Student: The binder covers a surface of helices, strands and loops on a putative pre-16S rRNA nuclease from Candidatus Doudnabacteria.

The target sequence is: MRILALDWGSKRVGAAISDEEGKIAFPMEHAIETKNATEEIKKIIIEHNVGRVLVGLPRSTEGSEGHSAGLLRKFASSLAQQTGIEITFLDERFTTVEATKLLRTQGLSEKKQRPIKDNLAAQIMLQRFLDTNSPV

The starting 67-residue minibinder is: QTLLEIVREVFEKNGEKLSPESENFLLAVVLRMLKEKKPGESETEAAERIYKKAAKERDKIRKEAQQ

This is the structural model for those sequences.
Amino acid sequence: MRILALDWGSKRVGAAISDEEGKIAFPMEHAIETKNATEEIKKIIIEHNVGRVLVGLPRSTEGSEGHSAGLLRKFASSLAQQTGIEITFLDERFTTVEATKLLRTQGLSEKKQRPIKDNLAAQIMLQRFLDTNSPV
Amino acid sequence: QTLLEIVREVFEKNGEKLSPESENFLLAVVLRMLKEKKPGESETEAAERIYKKAAKERDKIRKEAQQ
Repeated sequence: MRILALDWGSKRVGAAISDEEGKIAFPMEHAIETKNATEEIKKIIIEHNVGRVLVGLPRSTEGSEGHSAGLLRKFASSLAQQTGIEITFLDERFTTVEATKLLRTQGLSEKKQRPIKDNLAAQIMLQRFLDTNSPV
Repeated sequence: QTLLEIVREVFEKNGEKLSPESENFLLAVVLRMLKEKKPGESETEAAERIYKKAAKERDKIRKEAQQ
């Protein structure tokens, strides 16, 4: 069963997908614009026979979820209602920072990083989940 | 030589087109090297091993997206 992970942004959604055994995470190759996210993600679910979706929630140090997190929960509720697929929310505050840090150590400029790191942050989040929750 | 440069060389050796669209896949290999490099394995050996596994799954995912 493949697992899909989403790193939700105001303009773009970072996405990564697992192998069929749910052991190894790969970034999706194509950008997902947030305005198109529902239809693009439904298509990915069908095309790849996705069995579970993980959604990264940013946590605020100043309280509960911000406005973007509220929109994300509405999206996730709509997706679950339309597809019947299991949605799991993850606290992954630092995955984008991790991706940025790695890319800087390898000499990649910030401008070149922007379109890339959304999907890499999703991959980092997904791989951590798989490593912690490996099925037999 | 950086891990990114090493992985780029492996990609070129294996006939991969180095484009903005493929950059995510290349960087995914770099990220996995940081976690999965074996003791005694050179960085090039790790990159080749990890690239081959990742490319097989990427090609499978691409095939699934085609109807």

What is that surface like?

Tutor: It has exposed hydrophobic side chains bordered by polar and charged ones. Every structure and binding effect here is computed, not measured.

Student: R58, in the binder's third helix, rests against target E29. Should R58F be considered a gain-of-binding mutant?

Tutor: No, predicted binding is about the same, so the starting design stays. The ring meets target F26, but binder K60 and R62 lose salt bridges, which may cancel any benefit.

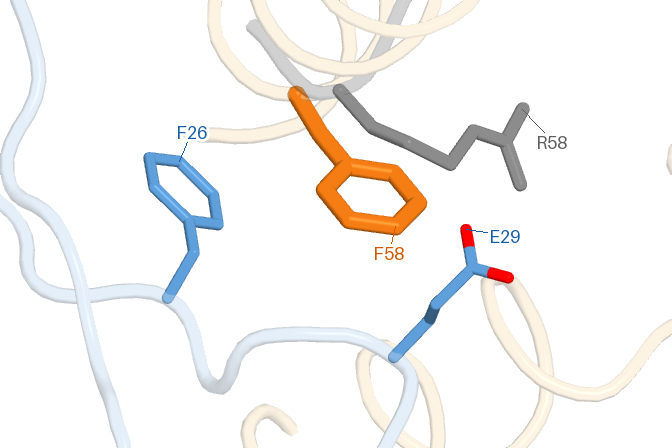
R58F beside target F26 and E29, with the old side chain gray, the new one orange and target residues blue. The close-ups each come from a single predicted structure, whose polar contacts are dashed; only those that persist from model to model count as bonds in the text.

Student: L31, in the binder's second helix, touches target L102, L120 and I124. Would L31F be a stronger or weaker candidate?

Tutor: Neither; it is modelled as equivalent and isn't kept. Phenylalanine contacts target A99, L102, L103 and I124, so this greasy patch seems to accept either hydrophobic side chain.

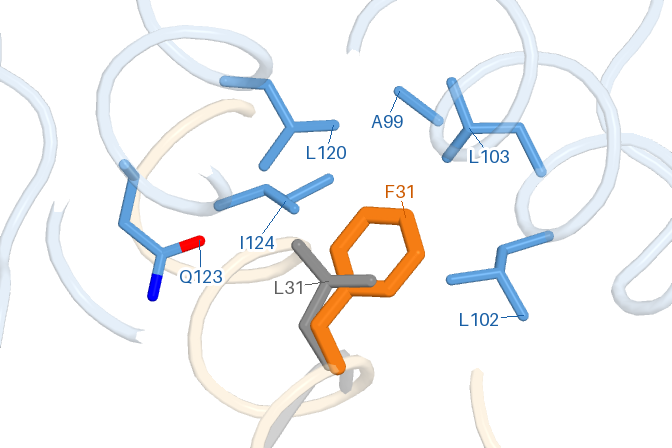
L31F among target A99, L102, L103, L120 and I124.

Student: Binder E21, in the second helix, only grazes target E29. Is E21A a help, a hindrance or neither?

Tutor: A large predicted help, making this the best design so far. Alanine settles against target E29, while binder F25 and I61 gain contact with target F26. Removing a negative charge near another probably relieves repulsion.

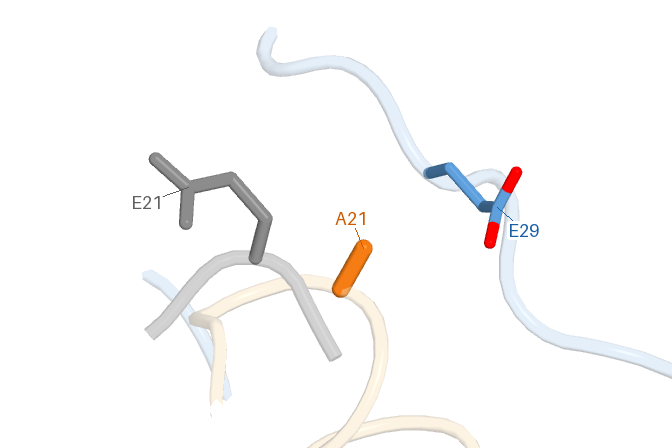
E21A next to target E29.

Student: With A21 in place, binder N24, a turn further along, leans on target P27. Would N24L be preferred over the best design so far?

Tutor: No, asparagine is predicted to bind better. Leucine reaches target P27, I116 and L120, but binder F25 leaves target F26. Extra local packing may come at a neighbor's expense.

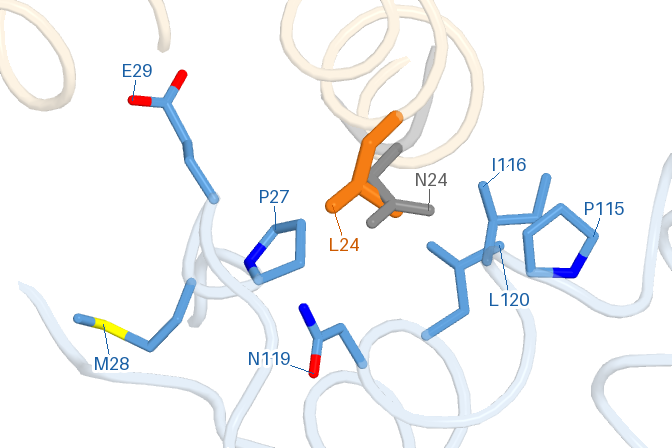
N24L with target P27, I116 and L120.

Student: Does the smaller N24S, at that same contact with target P27, gain binding?

Tutor: No, it is expected to lose binding. Serine still touches target P27, and the contacts don't explain the drop.

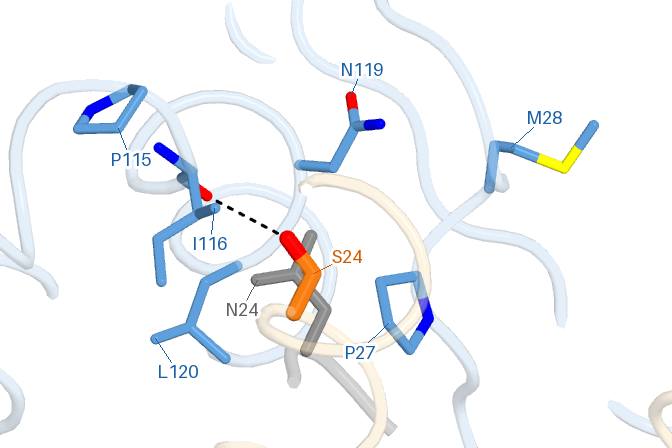
N24S near target P27, M28 and I116.

Student: Binder R58 now just brushes target E29. Would R58N make a stronger or weaker candidate?

Tutor: Weaker, the prediction suggests. Asparagine touches target F26, as phenylalanine did, so simply reaching that ring appears insufficient for a gain.

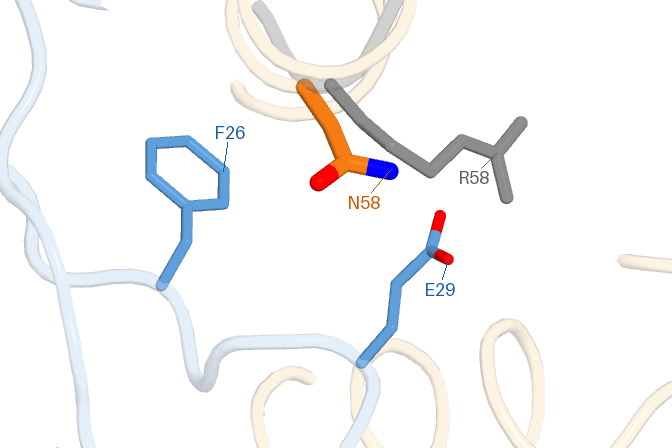
R58N with target F26 and E29.

Student: Binder L4, in the first helix, touches target Q106, and binder L27, in the second, touches target L103, L108 and L120. What is your verdict on L4F with L27F?

Tutor: A large hindrance, as modelled. Both rings keep those partners, with binder F4 adding target L103 and L108, and binder F27 adding target I116. They may be too bulky for this shared patch, though neither swap can be blamed alone.

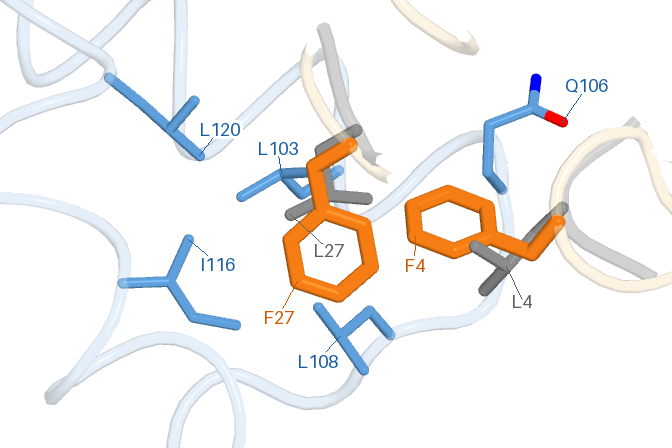
L4F and L27F among target L103, Q106, L108, I116 and L120.

Student: Would L4Y with N24S, changing the residues against target Q106 and P27, be preferred?

Tutor: No, the best design so far has better predicted binding. Serine keeps target P27 and tyrosine makes a backbone hydrogen bond to target Q106, but binder L3 loses its own. N24S is unfavorable alone, so tyrosine's effect is unclear.

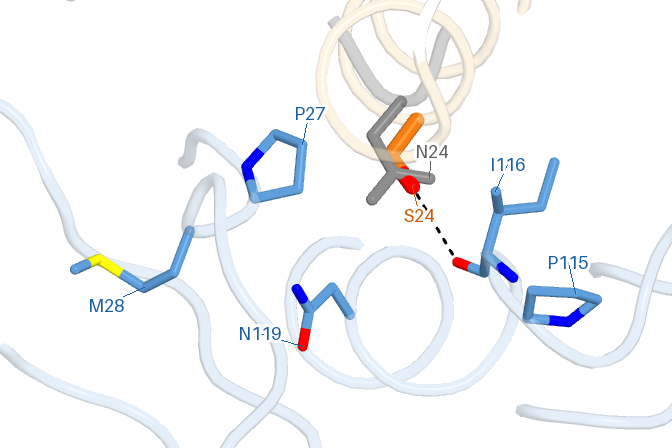
The N24S swap of this pair, near target P27 and I116.

Student: Should N24I, putting a branched side chain against target P27, count as a gain?

Tutor: No, computed binding falls. Isoleucine touches target P27, E29 and I116, while binder F25 and I61 both lose target F26. Asparagine's combination of size and polarity may suit this spot better than smaller or greasier residues.

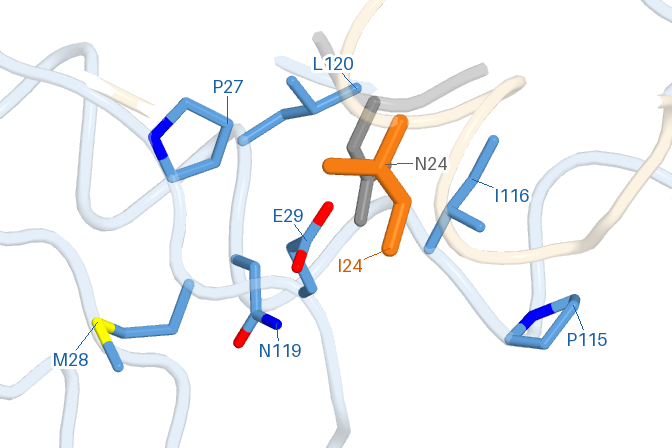
N24I with target P27, E29 and I116.

Student: Binder P20, early in the second helix, has no lasting contact with the target. Is P20Q stronger or weaker?

Tutor: Stronger in the prediction, and it joins E21A in the best design so far. Glutamine makes no lasting contact either, but target Q106 gains binder V30 and L34 while losing packing from binder L4. The effect is presumably indirect, perhaps through how the helix sits without proline.

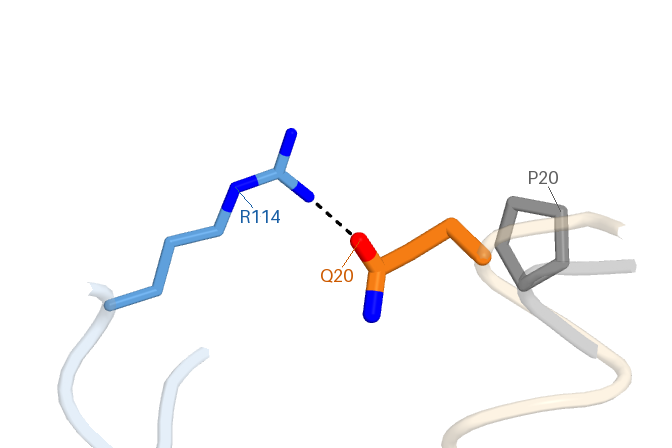
P20Q with target R114.

Student: Binder V29, in the second helix, lacks a consistent target partner, and binder A54, in the third, skims target F26. Do V29I and A54L together help or hinder?

Tutor: They help predicted binding, and both carry forward. Leucine lies against target I24 and F26, and binder R58 also meets that ring, while binder I29 still lacks a partner. Better hydrophobic coverage is plausible, but no mutant separates the two swaps.

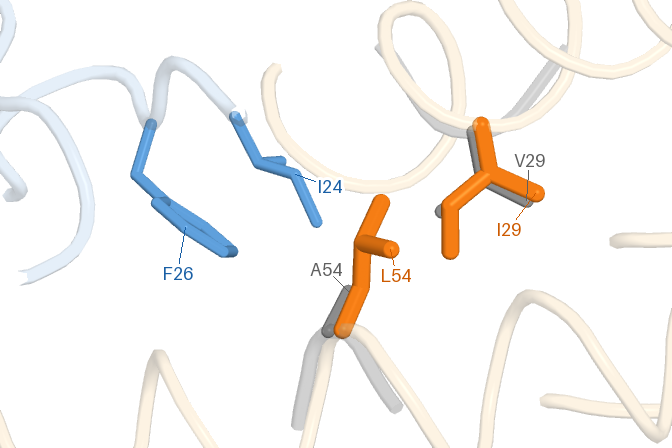
V29I and A54L with target I24 and F26.

Student: Binder L31 now sits against target A99, L103 and I124. Would L31Q be preferred?

Tutor: No, leucine is expected to bind better. Glutamine trades those contacts for target L102 and a hydrogen bond to target Q123. Since phenylalanine is tolerated here, lost hydrophobic packing is the likely cost.

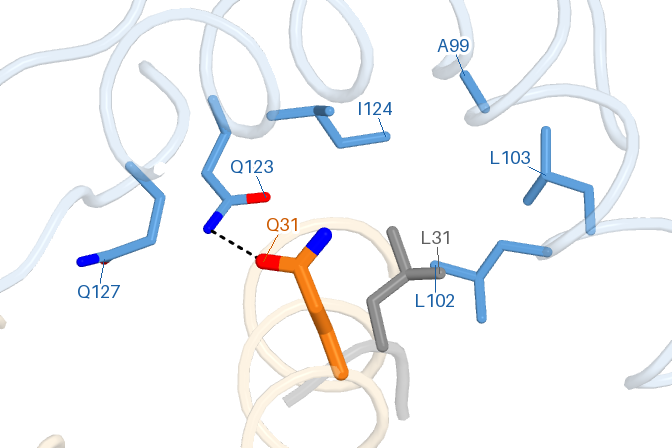
L31Q among target A99, L102, L103, Q123 and I124.

Student: Binder E64, late in the third helix, forms a salt bridge with target R2 and a hydrogen bond with target H48, but lies near the target's negative E20. Does E64W gain binding?

Tutor: No, it loses heavily in the prediction. Tryptophan touches target E47 and H48 and hydrogen-bonds to the former. Giving up the original polar pairings probably costs more than escaping the like charge saves.

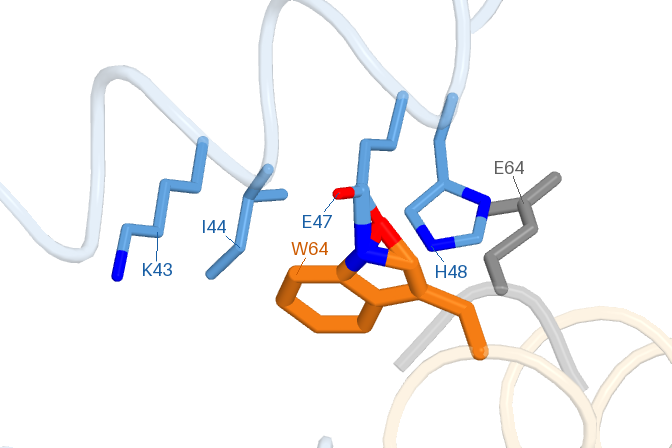
E64W near target E47 and H48, with the old binder laid onto the new pose.

Student: Binder A21 touches target E29, and binder I61, in the third helix, touches target I17 and F26. Is A21K with I61E stronger or weaker?

Tutor: Far weaker, as computed. The binder cannot be placed reliably, so there are no new contacts to interpret. Putting glutamate on a hydrophobic patch could be costly, but lysine may contribute too.

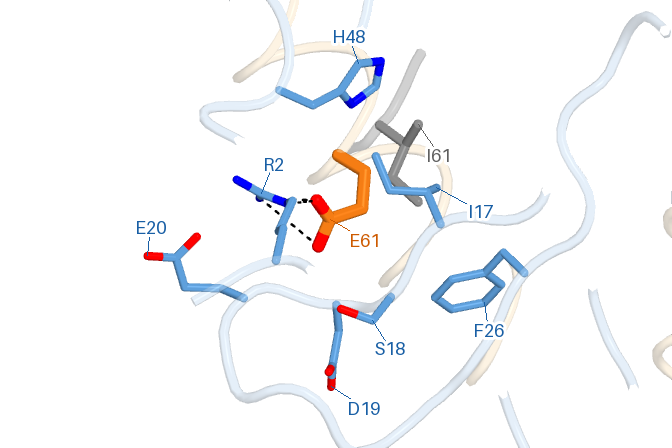
The I61E swap of this pair, with target I17, F26 and H48.

Student: Binder N24 now contacts target P27 and L120, and binder L54 covers target I24 and F26. What is your verdict on N24Y with L54Y?

Tutor: A major predicted hindrance. Binder Y24 touches target P27, E29, I116 and N119 and hydrogen-bonds to the backbone of target P115, while binder Y54 keeps leucine's partners. Binder T2 loses target Q106, so the added bulk may shift the binder, though either swap could be responsible.

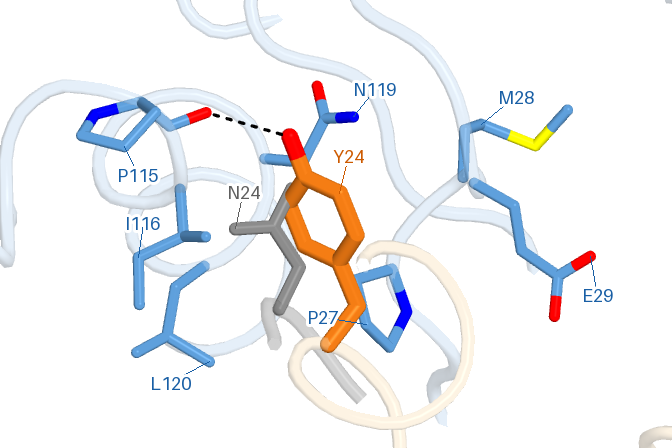
The N24Y swap of this pair, among target P27, E29, P115, I116 and N119.

Student: Binder L27 rests on target L103 and L120. Would L27I be preferred over the best design so far?

Tutor: No, leucine is modelled to bind better. Isoleucine adds target L108, but binder T2 loses its hydrogen bond to target Q106, and binder A28 and V30 lose packing. Branching closer to the backbone may disturb the fit.

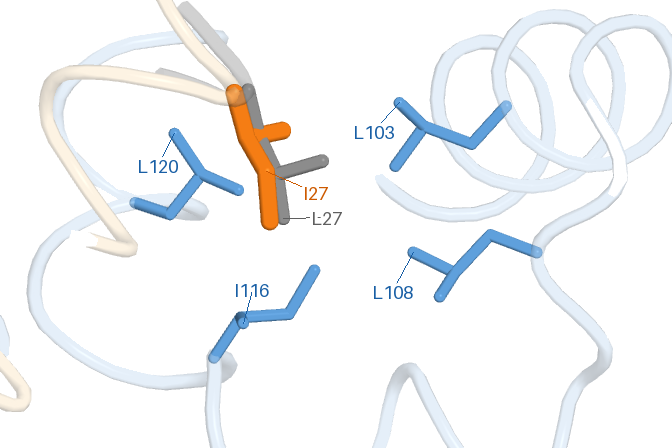
L27I among target L103, L108 and L120.

Student: Which design comes out best overall?

Tutor: The one carrying P20Q, E21A, V29I and A54L. It is predicted to bind far better than the start, with a confidently modelled interface.

Its sequence is: QTLLEIVREVFEKNGEKLSQASENFLLAIVLRMLKEKKPGESETEAAERIYKKLAKERDKIRKEAQQ

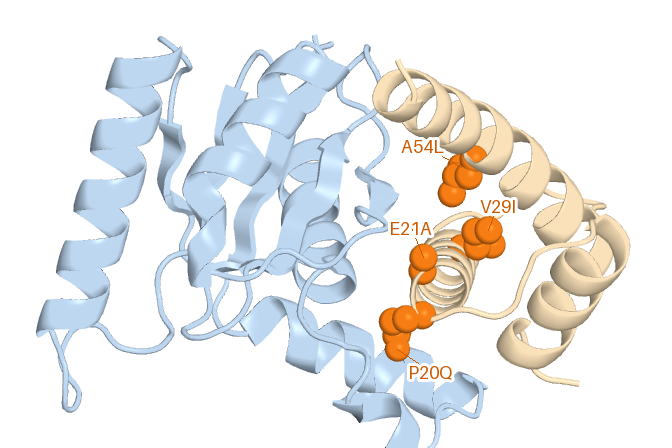
The whole final complex, with the target pale blue, the binder pale orange and side chains that differ from the start as orange spheres.

Student: So what does this target want from a binder?

Tutor: The predictions favor well-fitting hydrophobic side chains on two patches. Binder L27 and L31 cover the target's helical patch of A99, L103, L120 and I124, with phenylalanine also tolerated at 31. Binder F25, L54 and I61 gather around target F26, with the target's I17 and I24 extending that patch.

At the rim, the favored design keeps polar partners: binder E64 with target R2 and H48, binder K35 with target D131, binder R62 with target E29, and the binder's N-terminal residues with target Q106. Within the binder, the predictions prefer glutamine over proline at 20, small uncharged alanine at 21 and asparagine at 24. They disfavor isoleucine at 27, glutamine at 31, asparagine at 58 and tryptophan at 64, as well as paired charges at 21 and 61 and paired aromatics at 4 and 27 or 24 and 54. Touching more of this target is no assurance of better predicted binding, especially when existing contacts are lost.